The binder covers a mostly helical surface of an HTH dtxR-type domain-containing protein from Bacillota, where leucines and aromatic rings lie among glutamates and a few basic side chains. The binder is a 119-residue nanobody, numbered sequentially rather than by an antibody scheme.

Target sequence: MRTRESEEMYLETILLLKKKKGNVRSVDVVEELGYAKSSVSRAVNLLIQKGYVNMDRNGDLTLTASGEEKASSVFERHYYITRALIKIGADAALAEANACRIEHVVSDDMFELIKKFAACD

Starting nanobody: EVKLVESGGGLVQPGGSLRLSCAASGFTYPSYWMGWYRQTPGKQRDLVADIFLFDFIFYGDSVKGRFTISRDNTKNTVYLQMNSLKPEDTAVYYCARVYRHRGKYYQYWGQGTQVTVSS

All structures and changes in binding described here are predictions, not measurements. Each step mutates the best design so far, the incumbent, and is compared with it.

## Step 1: L53G and F58E

The L53G/F58E mutant looks like a step backward in predicted binding. In the incumbent's CDR2, Leu53 rests against target Lys19 and Phe75, and Phe58 against target Glu76 and Tyr79. The mutant has no reliable pose. Glycine removes a hydrophobic side chain, and glutamate brings an acid near target Glu76, so either could be responsible. Neither is kept.

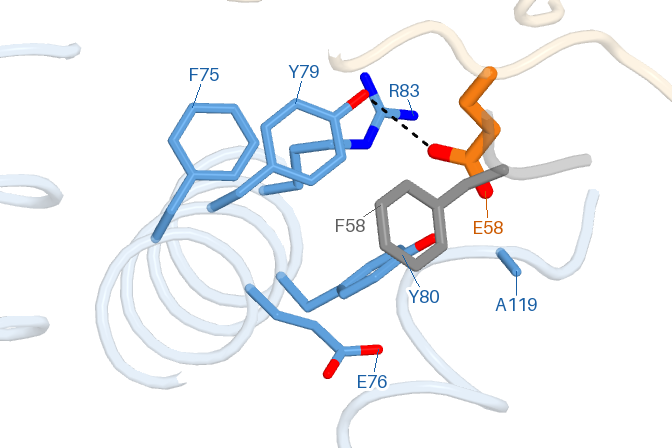
F58E near target Glu76 and Tyr79, with the old side chain gray, the new one orange and target residues blue. Dashes in these pictures mark polar contacts in a single prediction; only those that persist from model to model count as bonds in the text.

## Step 2: W33Q and G103L

Once W33Q and G103L are introduced, the nanobody is predicted to bind far more tightly. In CDR1, Trp33 lies against target Glu96, whereas Gln33 hydrogen-bonds to it. In CDR3, Gly103 only grazes target Glu32, whereas Leu103 nestles against target Met9 and Leu33. An amide suits a carboxylate, and leucine suits nonpolar neighbors, but the credit cannot be divided. Both mutations enter the incumbent.

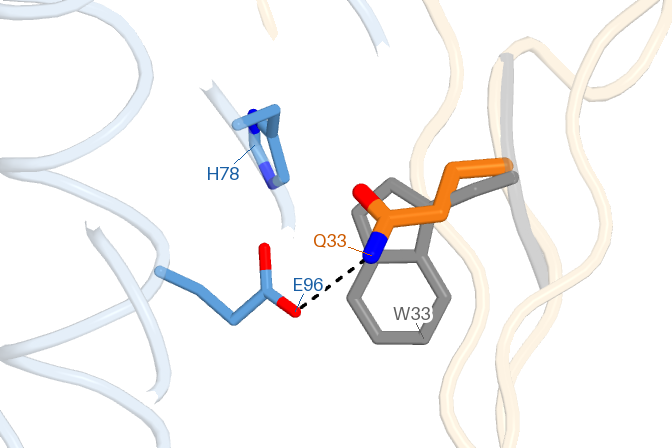
W33Q beside target His78 and Glu96.

## Step 3: R100E

R100E is predicted to weaken binding greatly. Arg100 of CDR3 forms a salt bridge with target Glu12, hydrogen-bonds to Thr13 and leans on Leu16. With glutamate, no convincing complex emerges, plausibly because the shorter, acidic side chain loses these contacts and faces a like charge. Arginine stays.

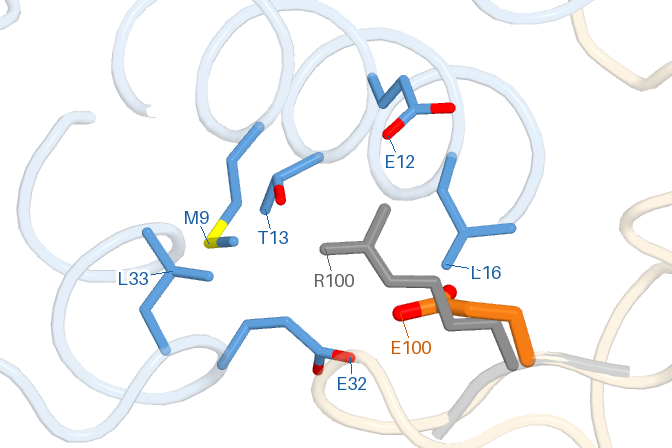
R100E laid onto the incumbent's pose, near target Glu12, Thr13 and Leu16.

## Step 4: Y105W

The Y105W mutant looks like a large setback in the calculations. Tyr105 of CDR3 sits against target Cys100, while the tryptophan variant cannot be placed with confidence. The site may lack room for a double ring, so even an aromatic replacement need not be conservative. Tyrosine is retained.

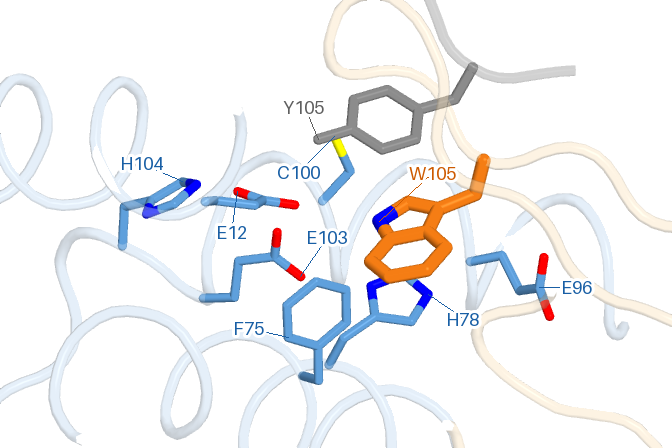
Y105W among target His78, Glu96 and Cys100.

## Step 5: L53I and F58Y

With L53I and F58Y in place, modelled binding becomes much weaker. Binder Leu53 touches target Leu15, Leu16 and Phe75, whereas Ile53 touches Leu16 and Lys19. Binder position 58 trades target Phe75, Glu76 and Tyr79 for Arg83. The pose shifts, and binder Gln33 loses its hydrogen bond to target Glu96. Altered branching or an added hydroxyl may thus disturb distant contacts. Both mutations are dropped.

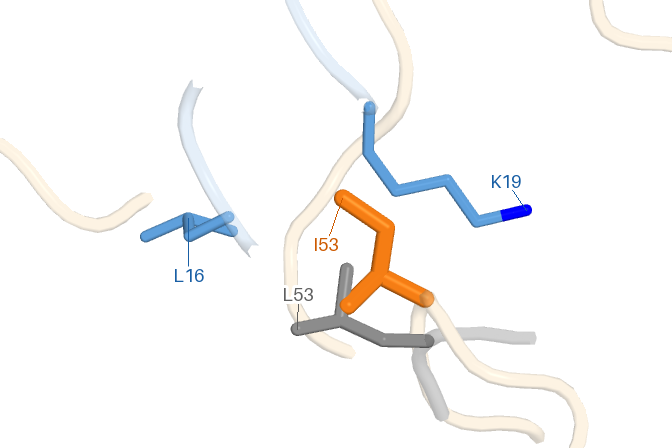
L53I near target Leu16 and Lys19, with the old binder laid onto the new pose.

## Step 6: F58I

F58I is computed to weaken binding sharply. Binder Phe58 spans target Phe75, Glu76 and Tyr79, but isoleucine reaches only Tyr79. The backbone of binder Tyr59 also loses its hydrogen bond to that tyrosine. Hydrophobicity alone seems insufficient here, perhaps because a flat ring covers surface that a branched chain cannot. The incumbent stands.

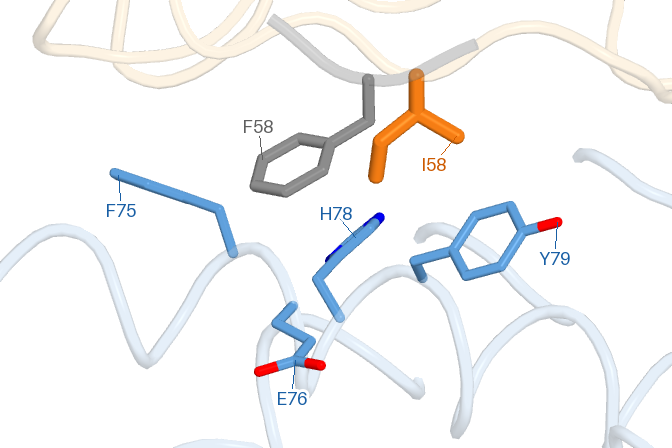
F58I beside target Phe75, Glu76 and Tyr79.

## Step 7: Y32L and Q107R

The Y32L/Q107R mutant looks like a wash for predicted affinity. Binder Tyr32 hydrogen-bonds to target Glu12 and Glu103. Leucine cannot, but it keeps contact with target Phe75 and adds Leu16. Binder Gln107 hydrogen-bonds to the backbone of target Ala93, whereas arginine forms a salt bridge with target Glu96. The pose shifts, and binder Gln33 and Tyr37 lose their hydrogen bonds to that glutamate. Gains and losses may cancel, and neither mutation is adopted.

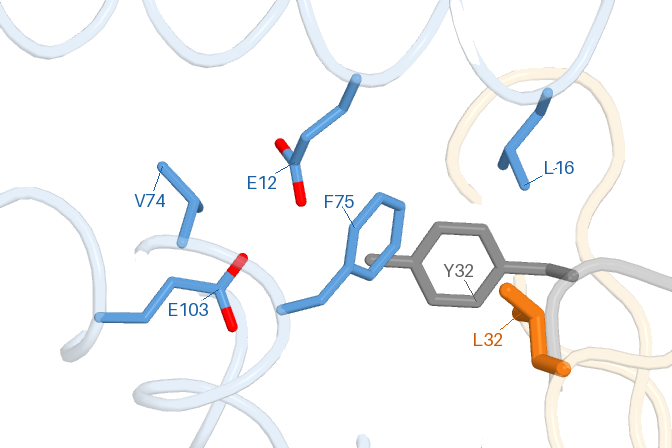
Y32L among target Glu12, Leu16, Phe75 and Glu103.

## Step 8: R102T

Once R102T is introduced, the nanobody is expected to bind far more weakly. Arg102 of CDR3 hydrogen-bonds to the backbone of target Glu31, and its own backbone bonds to target Glu32. The threonine variant finds no dependable pose. Arginine's reach and positive charge probably suit this acidic helix end, and it remains.

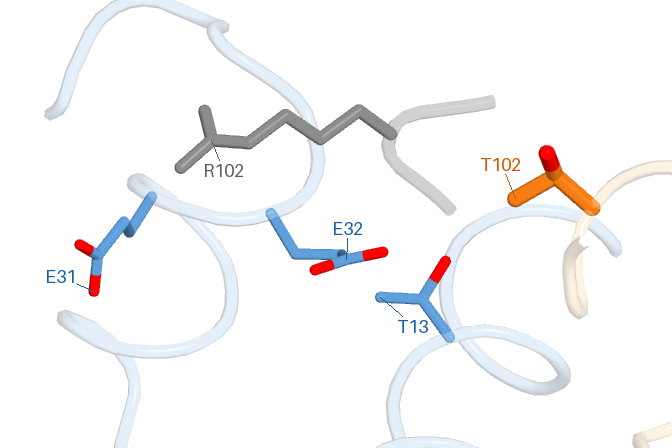
R102T laid onto the incumbent's pose, near target Glu31 and Glu32.

## Step 9: Q107V

Q107V is predicted to reduce affinity substantially. Binder Gln107 lies against target Ala93 and hydrogen-bonds to its backbone. Valine instead touches target Glu96, offering that acid no polar partner, and binder Arg100 loses contact with target Leu16. The missing hydrogen bond may contribute, although the double mutant of step 7 does without it. Valine is discarded.

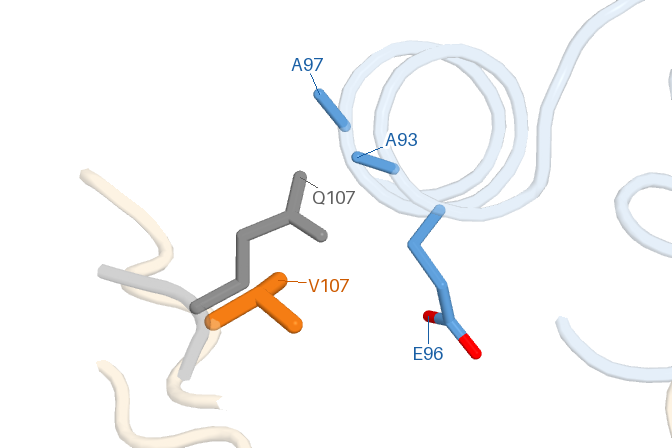
Q107V beside target Ala93, Glu96 and Ala97.

## Step 10: L53I and F58H

The L53I/F58H mutant looks far worse in the modelling. Binder Leu53 and Phe58 together cover a largely nonpolar stretch that includes target Leu15, Leu16, Phe75 and Tyr79. The mutant yields no trustworthy arrangement. That packing may be disrupted, but the loss cannot be assigned to either mutation alone. The incumbent is unchanged.

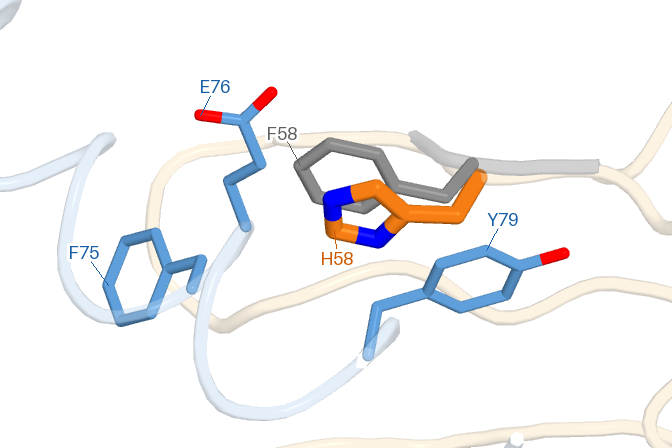
F58H laid onto the incumbent's pose, near target Phe75, Glu76 and Tyr79.

## Step 11: P30Q

With P30Q, predicted binding becomes much weaker. Pro30 of CDR1 fits against target Leu16, Lys19 and Lys20, while glutamine leaves the nanobody's placement uncertain. Proline offers a compact nonpolar surface and restrains the backbone, and either property may matter. Proline stays.

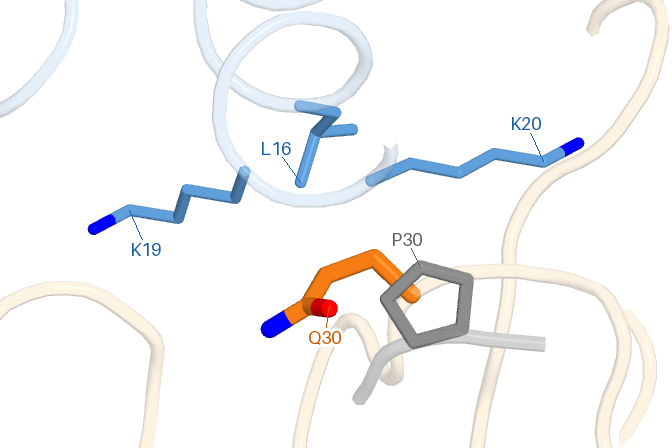
P30Q beside target Leu16, Lys19 and Lys20.

## Step 12: F52I and R102S

Together, F52I and R102S are computed to weaken binding severely. Binder Phe52 meets target Phe75 and His78, and binder Arg102 holds target Glu31 and Glu32. No credible pose remains after mutation. Step 8 suggests that losing the arginine could suffice, so the cost of F52I is unknown. Neither is carried forward.

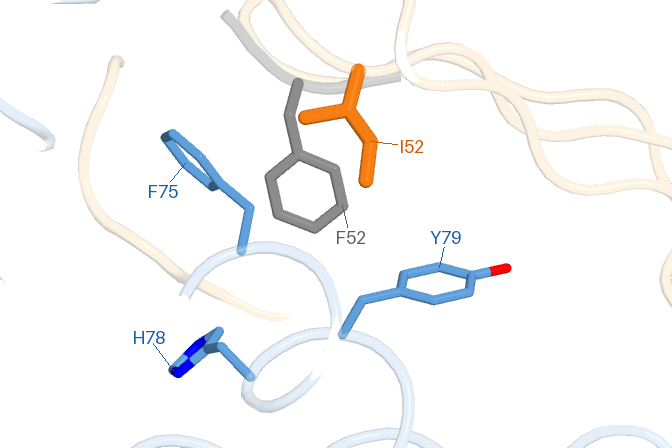
F52I near target Phe75, His78 and Tyr79.

## Step 13: Y32T

The Y32T mutant looks like an improvement in predicted binding. Binder Tyr32 hydrogen-bonds to target Glu12 and Glu103, whereas threonine touches target Leu16 and hydrogen-bonds to Glu96. The pose shifts: the backbone of binder Phe27 now bonds to target Lys20, while binder Tyr37 loses its bond to target Glu96. A small side chain bearing both a methyl and a hydroxyl may suit this mixed nonpolar and acidic spot. Y32T joins the incumbent.

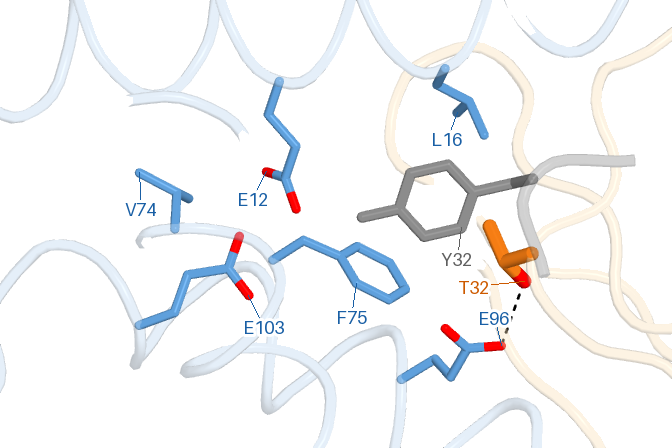
Y32T among target Glu12, Leu16, Glu96 and Glu103.

## Step 14: R100N

Once R100N is introduced, modelled affinity falls steeply. In the shifted pose, binder Arg100 still contacts target Thr13 and Leu16, but its salt bridge is with target Glu32. Asparagine gives no well-defined complex. Since neutral and acidic replacements both fare badly, arginine's length or positive charge probably matters in itself. It is retained.

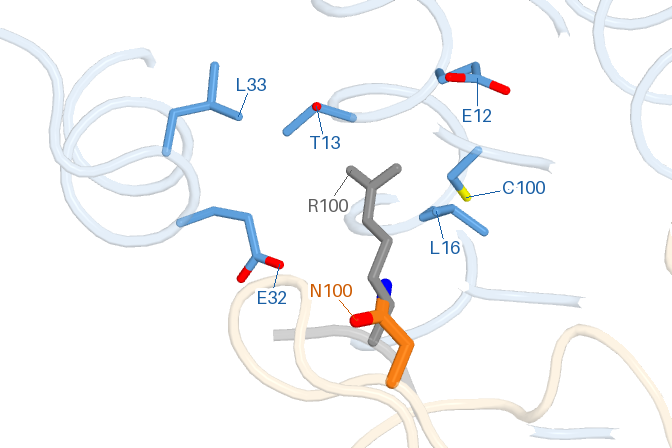
R100N near target Thr13, Leu16 and Glu32.

## Step 15: F27W and T32K

F27W with T32K is predicted to weaken binding greatly. Binder Lys32 forms salt bridges with target Glu12 and Glu96 in place of threonine's hydrogen bond, but binder Gln33 loses its hold on Glu96. Binder Trp27 makes no lasting contact, and the backbone bond to target Lys20 passes from position 27 to binder Thr28. Either mutation could be at fault, and new salt bridges evidently guarantee no gain. Both are rejected.

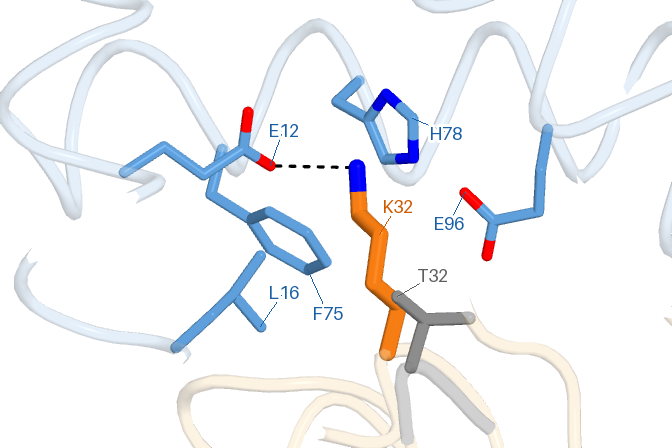
T32K among target Glu12, Leu16 and Glu96.

## Step 16: D50E

The D50E mutant looks like a major loss in computed binding. Asp50 of CDR2 now forms a salt bridge with target Arg83, whereas the glutamate variant has no reliable placement. The charge is the same, so the extra methylene may spoil the geometry. Aspartate remains.

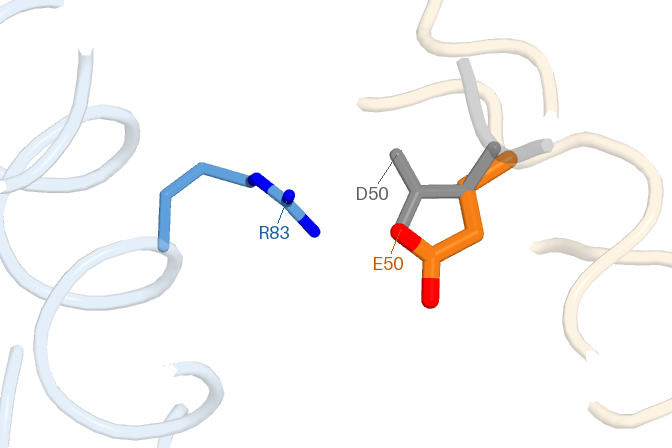
D50E beside target Arg83.

## Step 17: F58H

With F58H alone, the nanobody is predicted to bind more tightly, and the mutation is kept. Both phenylalanine and histidine at binder position 58 lie against target Arg83, so the contacts do not explain the gain. In step 10, the same mutation comes with L53I and precedes the pose shift brought by Y32T, and either difference may account for the contrast.

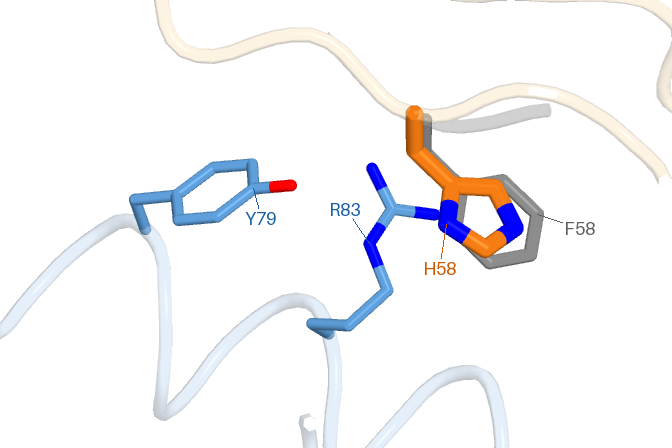
F58H beside target Tyr79 and Arg83.

## The resulting design

The best design carries Y32T, W33Q, F58H and G103L, and its predicted binding is far better than that of the starting nanobody.

Final sequence: EVKLVESGGGLVQPGGSLRLSCAASGFTYPSTQMGWYRQTPGKQRDLVADIFLFDFIHYGDSVKGRFTISRDNTKNTVYLQMNSLKPEDTAVYYCARVYRHRLKYYQYWGQGTQVTVSS

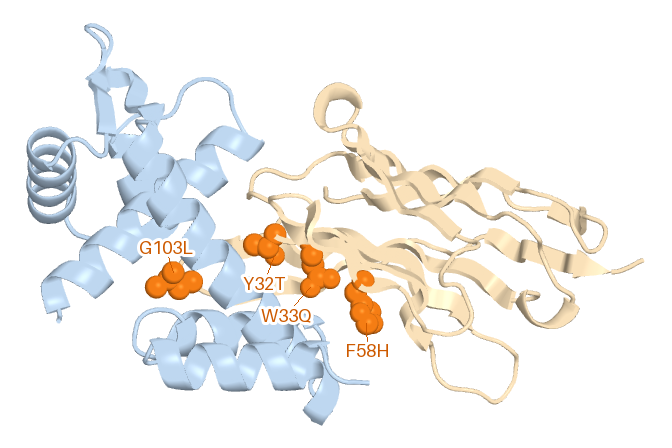
The final complex, with the target pale blue, the binder pale orange and the side chains that differ from the start as orange spheres.

## What the target asks of a binder

In CDR3, the predictions favor arginines at 100 and 102, facing the acidic edge around target Glu31 and Glu32, and tyrosine at 105 against target Cys100. Binder Leu103, on target Met9 and Leu33, is favored jointly with binder Gln33. In CDR1, they favor Pro30 against target Leu16, with neutral hydrogen-bonding side chains, Thr32 and Gln33, directed at target Glu96.

In CDR2, the best design covers the patch around target Phe75 and Tyr79 with Phe52, Leu53, Phe54 and Phe56, although none of these is tested alone. Target Arg83 is best met by a short acid at binder position 50 and a ring at 58, preferably histidine in the final pose.

The predictions argue against shortening either arginine, enlarging binder Tyr105, lengthening Asp50, or placing glutamine at 30, isoleucine at 58 or valine at 107. Each preference is established in a particular pose and deserves another test when the pose moves.